# Antibody contacts on a plastocyanin-like domain

The site on this plastocyanin-like domain-containing protein from Alphaproteobacteria mixes methionines and prolines with polar and charged side chains, spread over strands and loops. An antibody Fv has to cover the nonpolar patches without burying polar groups that lack a partner. All structures and binding outcomes here are computed, and none has been checked by experiment.

Target sequence: MVAANAVDLSLETSLSAAKPLGLRDADITIPLRLGGDMNQYVWSLNGSTWPNPDVLMIKAGQRVVIDMTNHSMMSHPMHLHGHAFQVVAINGQTLNGAVRDTVLVPPMGGVRIAFDADNQGRWALHCHNLFHMMSGMMTEVRYAGVV

Starting Fv: VH: QVQLQQSDAELVKPGASVKISCKASGYTFISYGIHWAKQKPEQGLEWIGYIDPRDGKIKYNEKFKGKATLTADKSSSTAYMQLNSLTSEDSAVYFCKRQFIDHWGQGTTLTVSS VL: DIQMTQSPASLSVSVGETVTITCRASENIIKWLAWYQQKQGKSPQLLVYAASRLGDGVPSRFSGSGSGTQYSLKINSLQSEDFGSYYCQHLKEDTGTFGGGTRLEIK

Structure prediction before any mutation:
Amino acid sequence: MVAANAVDLSLETSLSAAKPLGLRDADITIPLRLGGDMNQYVWSLNGSTWPNPDVLMIKAGQRVVIDMTNHSMMSHPMHLHGHAFQVVAINGQTLNGAVRDTVLVPPMGGVRIAFDADNQGRWALHCHNLFHMMSGMMTEVRYAGVV
Amino acid sequence: QVQLQQSDAELVKPGASVKISCKASGYTFISYGIHWAKQKPEQGLEWIGYIDPRDGKIKYNEKFKGKATLTADKSSSTAYMQLNSLTSEDSAVYFCKRQFIDHWGQGTTLTVSS
Amino acid sequence: DIQMTQSPASLSVSVGETVTITCRASENIIKWLAWYQQKQGKSPQLLVYAASRLGDGVPSRFSGSGSGTQYSLKINSLQSEDFGSYYCQHLKEDTGTFGGGTRLEIK
Repeated sequence: MVAANAVDLSLETSLSAAKPLGLRDADITIPLRLGGDMNQYVWSLNGSTWPNPDVLMIKAGQRVVIDMTNHSMMSHPMHLHGHAFQVVAINGQTLNGAVRDTVLVPPMGGVRIAFDADNQGRWALHCHNLFHMMSGMMTEVRYAGVV
Repeated sequence: QVQLQQSDAELVKPGASVKISCKASGYTFISYGIHWAKQKPEQGLEWIGYIDPRDGKIKYNEKFKGKATLTADKSSSTAYMQLNSLTSEDSAVYFCKRQFIDHWGQGTTLTVSS
Repeated sequence: DIQMTQSPASLSVSVGETVTITCRASENIIKWLAWYQQKQGKSPQLLVYAASRLGDGVPSRFSGSGSGTQYSLKINSLQSEDFGSYYCQHLKEDTGTFGGGTRLEIK
């Protein structure tokens, strides 16, 4: 009996050691517009800037989808605290992507992420570029019932 | 799959109004604005205006203020353009287009004929 | 409104040639520019966005460049399927004036 060939440790196998999301319809889809003024270096999410963000309200148990769209001419590495998410589309191309906590959103483009609301709290979601975050590109993902 | 499906061709009399629809699918409708454009036979593209379905903000080309009225319905993911007081100069193909990265509707042919 | 001046209005060229089409904006559009190809009787299709980024599936013989008020689309080694009309559009501040177009015809 011939032994099976060694398993190919492709990038997808390596990334599948993370906790991939099961197939499930979104309970909520939240639009998140990444905006900015390159001349003033004010960077915003849904037209608001930290510390007065447009807070993203979710409920425990939801499958949450966030549609990030970049209304600026700079890429934004977007980072979510407290959850890992799966990248499920980039620029309209559907992916069965990696589970991660940060994703780059290209200029004039979009990235769709999905995660399960399984970690009650108040969690930052912000651009991981230090200048952009400090210039206002930060919001909060907040579970209903949490102060 | 992003798709913008426009309403069927229209044949109308001068002085009438028409409402052209643009139904979006395959993406979150309020994440992007919608542009409208006009193209007469064998001629170039002319920008009519823009609507942001998130908040209803509208920008018009000055040439089309009073001629065109843009609206959007979040619940049906549909943008509309109404054209008023039609004349033969309004005979053209009209396109809707999603903001930024390309996705065009298939076009709606309007013929204004007495 | 920002005016876009596109040139040339038409070209008659052969397969294998290299073509450059230009658009000049009446004010700085900060690379808020897209290029489209339109075949007769069809909707326009994206070639280039953000002045220099290729749309998905667009052949690498297409390239965009420019900044400020001056922008160009270059087509290397024209193929028979490249004949048609080309348009630039600025996208600055949620408005979107088109250039006058360039008709690219086979010689």

Numbering runs sequentially along each chain and follows no antibody scheme. Antibody positions are marked heavy or light, and each mutant is built on the best design so far.

## Heavy CDR3, light CDR2 and the surface around Met108

The first substitution is heavy Ile101Leu, in CDR3, where isoleucine rests on the target's Met108 and Gly109. This mutant is predicted to bind more strongly than the starting Fv, and it becomes the best design so far. Leucine packs against target Asn91 instead. The two side chains have the same size and a similar nonpolar character, so the gain probably comes from shape, with leucine branching farther from the backbone.

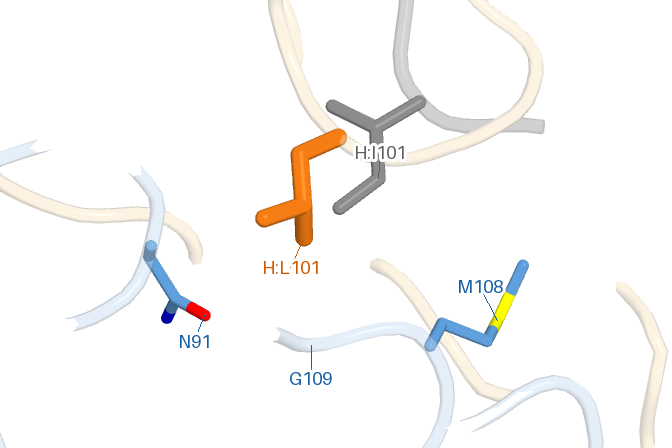
Heavy Ile101Leu beside target Asn91, Met108 and Gly109, with the old side chain in gray, the new one in orange and target residues in blue. Each close-up shows one of several predicted models, with close polar atoms joined by dashes; only those that persist from model to model count as bonds in the text.

Light Tyr49Lys replaces a framework tyrosine that lies against target Met108. Predicted binding deteriorates, and tyrosine stays. Lysine still packs on Met108 and hydrogen-bonds to its backbone, while light Ala50 gains contact with target Met73. These additions apparently do not make up for trading a broad ring, a good partner for methionine, for a flexible, charged chain.

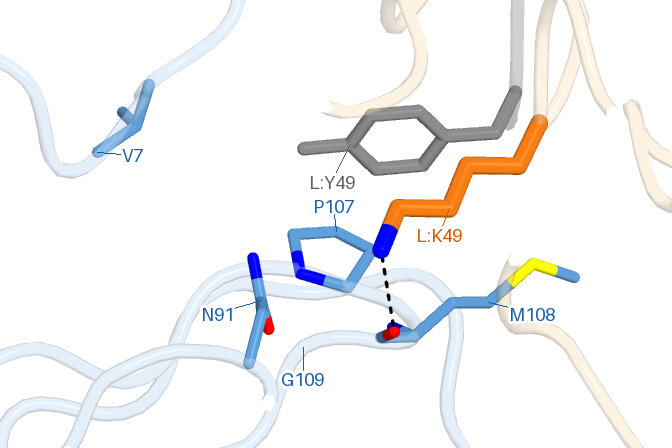
Light Tyr49Lys with target Val7, Asn91, Pro107, Met108 and Gly109.

Light Ala50Asn + Arg53Tyr changes two CDR2 residues: the alanine grazes target Met73 and Met108, and the arginine lies on target Pro107. All told, the mutant is predicted to bind far more weakly and is dropped. Asparagine now presses on both methionines, tyrosine shifts to target Ala6 and Val7, and light Trp32 loses its contact with target His71. A polar amide crowded between methionines is a plausible cause, though this pair alone cannot separate the two substitutions.

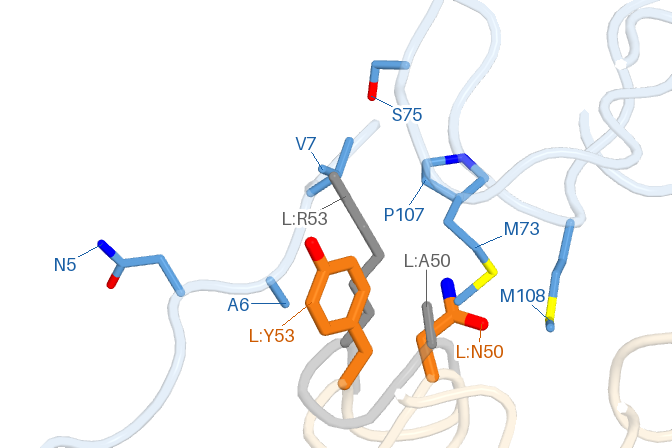
Light Ala50Asn + Arg53Tyr with target Ala6, Val7, Met73, Pro107 and Met108.

Heavy Leu101His + light Leu91Pro alters both CDR3 loops, removing the leucine on target Asn91 and another that only brushes target Met108. The mutant is expected to show much weaker binding than the best design so far, so both leucines remain. The model cannot place it reliably on the target. Histidine adds polarity at a packing position and proline constrains the backbone, and either could be responsible.

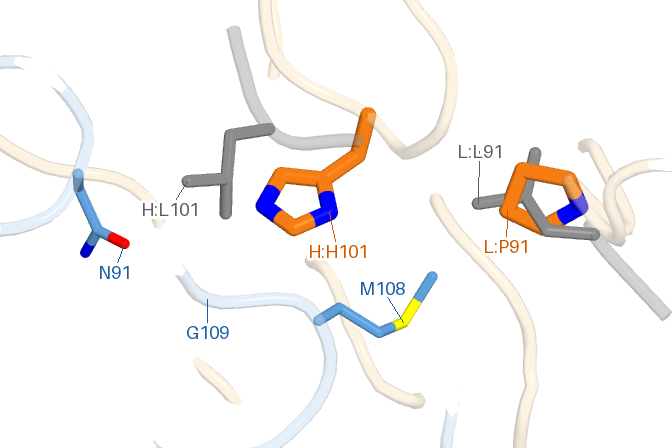
Heavy Leu101His + light Leu91Pro near target Asn91, Met108 and Gly109.

Light Arg53Tyr on its own replaces the arginine over target Pro107. Modelled binding remains comparable, and the substitution is not adopted. Tyrosine keeps the Pro107 contact, reaches target Ala6 and Val7, and hydrogen-bonds to the Val7 backbone, so the extra contacts bring no clear benefit. Because tyrosine is tolerated here, the large loss in the earlier pair likely traces to light Ala50Asn, alone or in that combination.

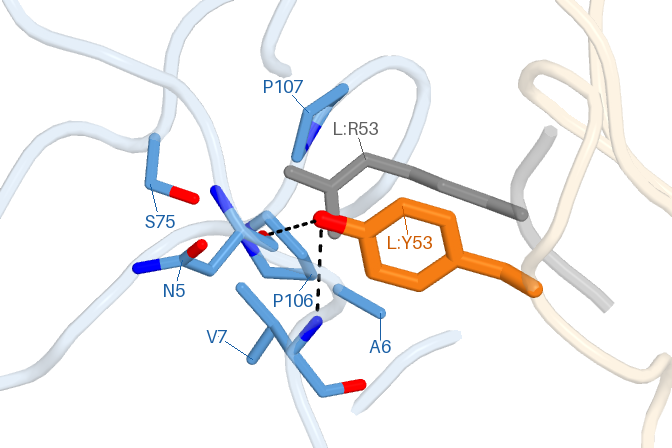
Light Arg53Tyr with target Ala6, Val7, Pro106 and Pro107.

The next mutant is heavy Ser31Tyr + light Ala50Trp + light Asp56Met. The CDR1 serine makes backbone hydrogen bonds with target Arg33 and His71, the alanine lightly touches target Met73 and Met108, and the aspartate has no consistent target partner. Overall, the mutant is predicted to bind far more weakly and is discarded. No dependable binding geometry emerges. Two small residues close to the target have become large aromatics, which suggests crowding, but no single substitution can be blamed.

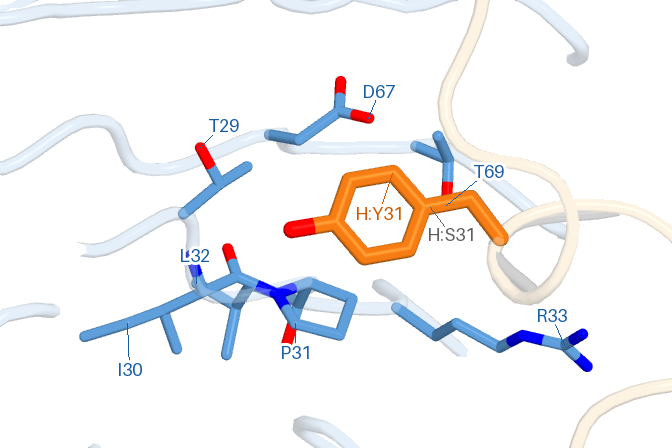
Heavy Ser31Tyr, laid onto the earlier design's pose, with target Pro31, Arg33, Asp67 and Thr69.

Light Tyr49Phe + Arg53Tyr + Leu54Tyr changes the residues on target Met108 and Pro107, along with a CDR2 leucine that makes no lasting contact. This mutant is expected to bind more weakly, and the best design so far stands. Phenylalanine stays on Met108, light Tyr53 covers target Val7 and Pro107, and light Tyr54 reaches target Asn5 and Ala6. Since Arg53Tyr alone is neutral, the cost may lie in the missing hydroxyl at light 49 or the added bulk at light 54.

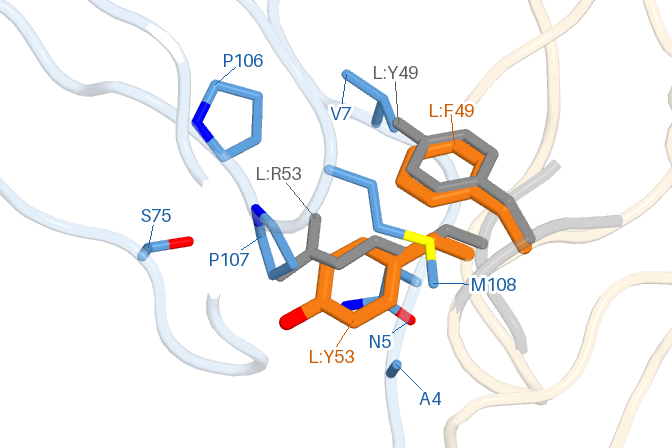
Light Tyr49Phe + Arg53Tyr with target Asn5, Val7, Pro107 and Met108.

## The His71 loop and the light-chain rim

Heavy Gln99Glu puts a negative charge on a CDR3 residue that just grazes target His71. Computed binding deteriorates, so glutamine is retained. Glutamate touches His71 just as lightly, and light Ala50 picks up target Met73. The contacts do not explain the loss, although a carboxylate may be costly to shield from water without a firm partner.

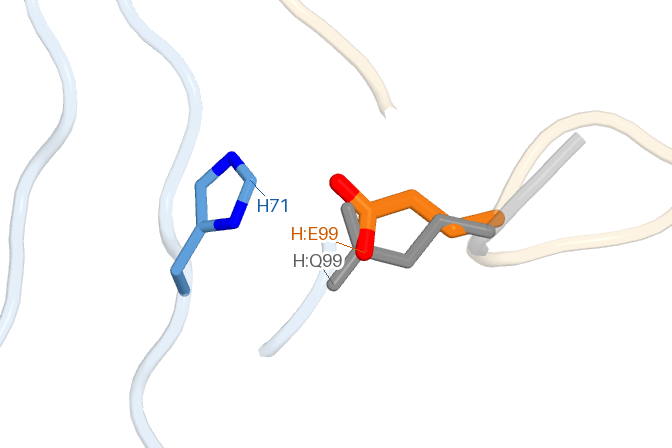
Heavy Gln99Glu beside target His71.

Light Leu54Gln replaces the CDR2 leucine that has no regular contact with the target. On balance, the mutant is predicted to bind no differently and is not carried forward. Glutamine also stays clear of the target, and the one gain is light Ala50 against target Met73. A position outside the contact surface can probably accept a polar side chain of similar size at little cost.

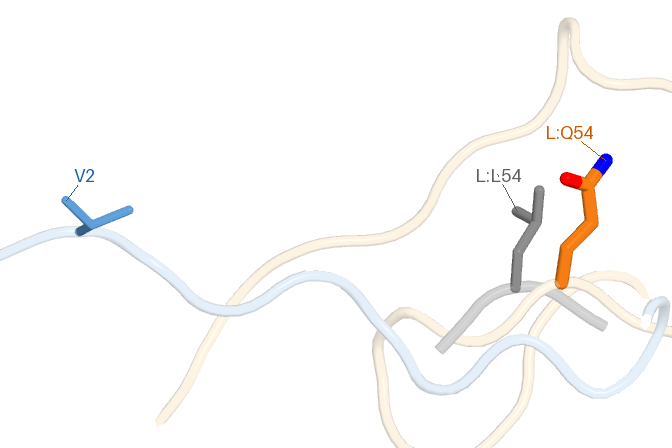
Light Leu54Gln with target Val2.

Heavy Tyr32Ser + light Ile30Asn + light Arg53Gly spans three loops. The tyrosine packs on target Thr69, the isoleucine skims target Asn39 and Met73, and the arginine covers target Pro107. The mutant is expected to bind much more weakly than the best design so far and is set aside. Its position on the target is too uncertain to assign contacts. Losing side-chain surface at several places at once could explain this, but the individual effects are unknown.

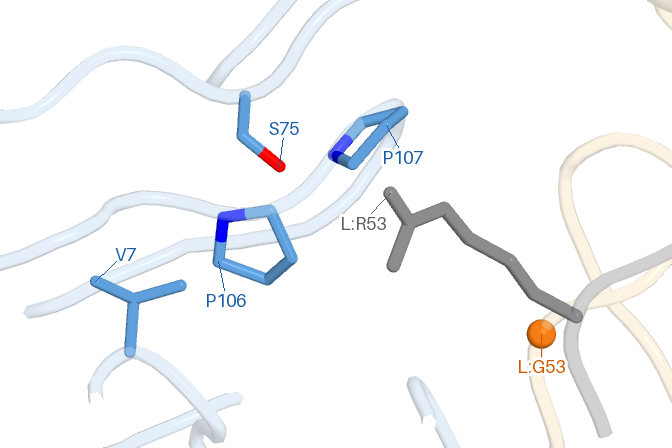
Light Arg53Gly with target Val7, Ser75, Pro106 and Pro107.

Light Tyr49Met offers a nonpolar replacement for the ring on target Met108. Predicted binding declines, and tyrosine again stays. Methionine makes only glancing contact with Met108. Light Arg53 exchanges its packing on target Pro107 for a hydrogen bond to that residue's backbone, and heavy Ser31 gains a backbone hydrogen bond with target Thr69. With lysine, methionine and the phenylalanine-containing mutant all falling short, this position seems to suit tyrosine specifically, perhaps for both ring and hydroxyl.

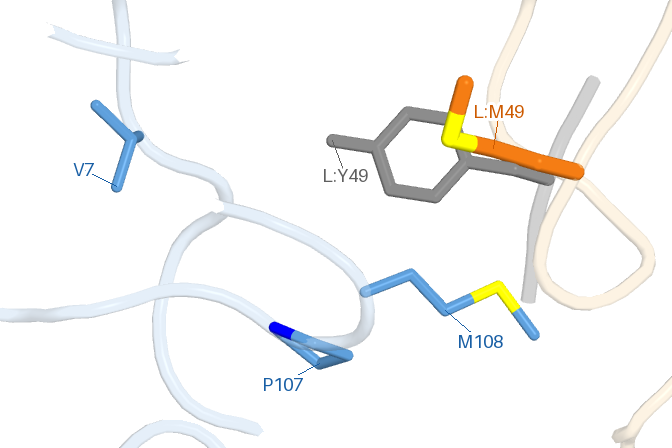
Light Tyr49Met with target Val7, Pro107 and Met108.

Light Trp32Tyr + Arg53Tyr replaces the CDR1 tryptophan that spans target His71, Ser72, Met73 and Met108, together with the arginine on target Pro107. All told, the mutant is predicted to bind more weakly and is not kept. Light Tyr32 packs only on Met73 and hydrogen-bonds to the His71 backbone, while light Tyr53 lies on target Val7 and Pro107. Given the neutral result for Arg53Tyr alone, the likely cause is that the smaller ring at light 32 no longer bridges the two methionine-bearing segments.

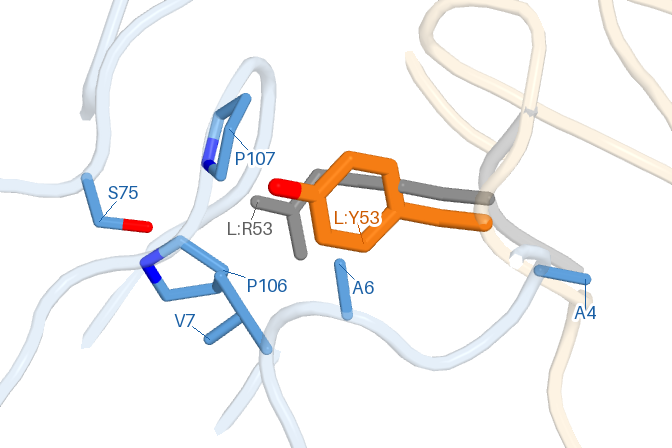
Light Arg53Tyr with target Ala6, Val7, Pro106 and Pro107.

## The heavy-chain loops along Arg33, Thr69 and His71

Heavy Arg54Trp + light Arg53Tyr exchanges an arginine in each CDR2. The heavy one lies against target Arg33, bringing two positive charges together, and the light one rests on target Pro107. This mutant is expected to bind more strongly, and it becomes the best design so far with both substitutions. Tryptophan packs on target Pro31, Arg33 and Asn46, and tyrosine on target Ala6 and Pro107. Because Arg53Tyr alone makes little difference, tryptophan probably supplies the gain: it removes the repulsion and offers an aromatic face that suits both arginine and proline.

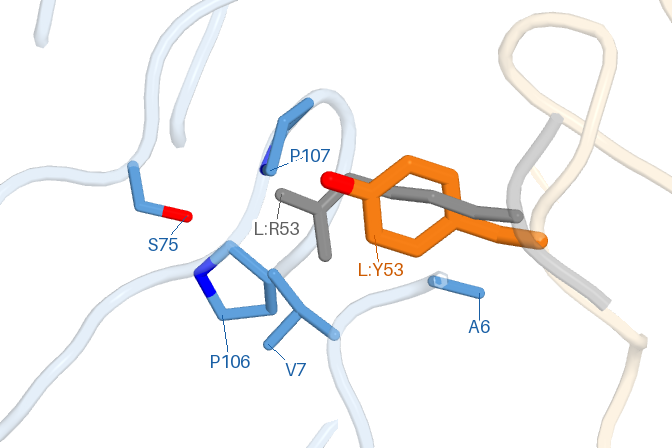
Light Arg53Tyr with target Ala6, Val7, Ser75, Pro106 and Pro107.

Heavy Gln99Glu is now tested in this background, where glutamine still sits at the fringe of target His71. Modelled binding deteriorates once more, and glutamine remains. Glutamate keeps the same faint contact. The repeated loss points to a preference for the neutral amide, although the contacts again show no cause.

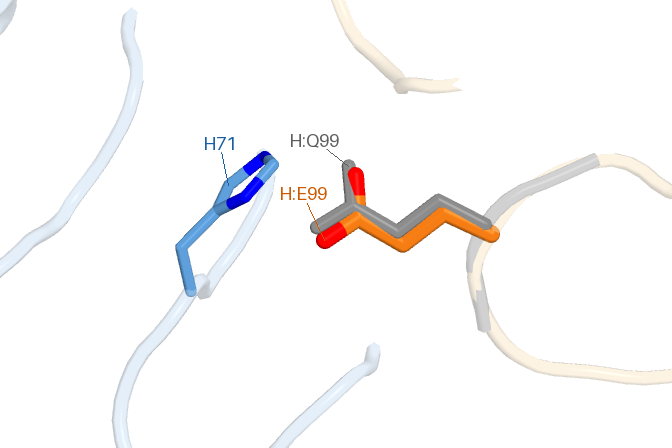
Heavy Gln99Glu next to target His71.

Heavy Tyr32Leu + light Ile30Lys + light Leu33Phe changes both CDR1 loops. The tyrosine rests on target Thr69, the isoleucine brushes target Asn39 and Met73, and the leucine has no stable target contact. Taken together, the substitutions give stronger predicted binding, and all three are kept. Each new residue has much the same contacts as the old one, and the gains appear elsewhere: heavy Ser31 forms a backbone hydrogen bond with target Thr69, heavy Leu101 packs on target Gly109, and light Lys31 meets target Met73. The loops may settle more closely against the target, but no one substitution can take the credit.

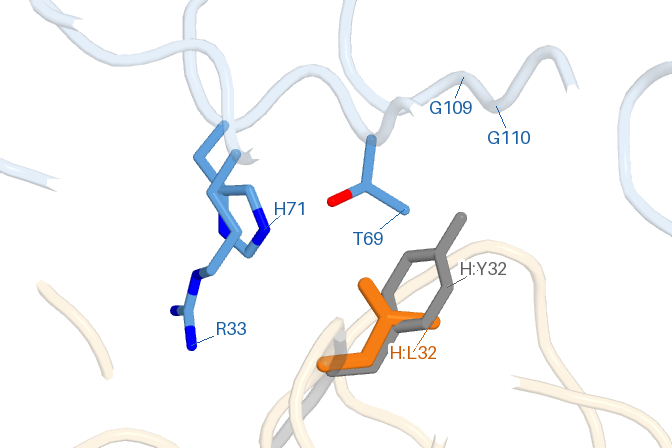
Heavy Tyr32Leu with target Arg33, Thr69, His71, Gly109 and Gly110.

## The assembled interface

The best design overall carries heavy Tyr32Leu + Arg54Trp + Ile101Leu and light Ile30Lys + Leu33Phe + Arg53Tyr. It is predicted to bind far more strongly than the starting Fv, with a confidently modelled interface.

Final Fv: VH: QVQLQQSDAELVKPGASVKISCKASGYTFISLGIHWAKQKPEQGLEWIGYIDPWDGKIKYNEKFKGKATLTADKSSSTAYMQLNSLTSEDSAVYFCKRQFLDHWGQGTTLTVSS VL: DIQMTQSPASLSVSVGETVTITCRASENIKKWFAWYQQKQGKSPQLLVYAASYLGDGVPSRFSGSGSGTQYSLKINSLQSEDFGSYYCQHLKEDTGTFGGGTRLEIK

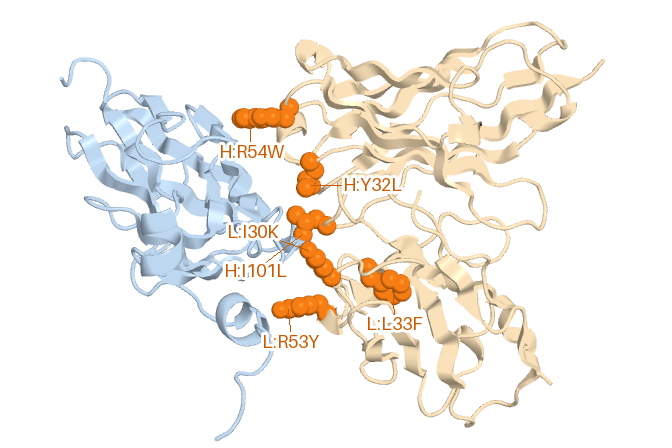
The final complex, with the target in pale blue, the Fv in pale orange and side chains that differ from the start as orange spheres.

## What the predictions favor at this site

Around target His71, Met73 and Met108, the predictions favor broad aromatic contact. Light Trp32 bridges these residues, heavy Phe100 covers Asn70, His71 and Met108, and light Tyr49 packs on Met108 while hydrogen-bonding to Asn91. Leucine is preferred over isoleucine at heavy 101, where it fits against target Asn91, Gly109 and Gly110. Light 50 appears best left as a small alanine.

At target Arg33, the favored arrangement pairs a salt bridge from heavy Asp52, present from the start, with tryptophan at heavy 54. Heavy Thr28 hydrogen-bonds to target Asp67, heavy Ile30 and Ser31 supply backbone hydrogen bonds, and heavy Leu32 packs on target Thr69. The light-chain rim is more tolerant, accepting arginine or tyrosine at light 53 and leucine or glutamine at light 54.

The predictions argue against a positive charge facing target Arg33, glutamate at heavy 99, replacing light Tyr49 and shrinking light Trp32. An extra hydrogen bond does not appear to compensate for lost aromatic packing around the target's methionines.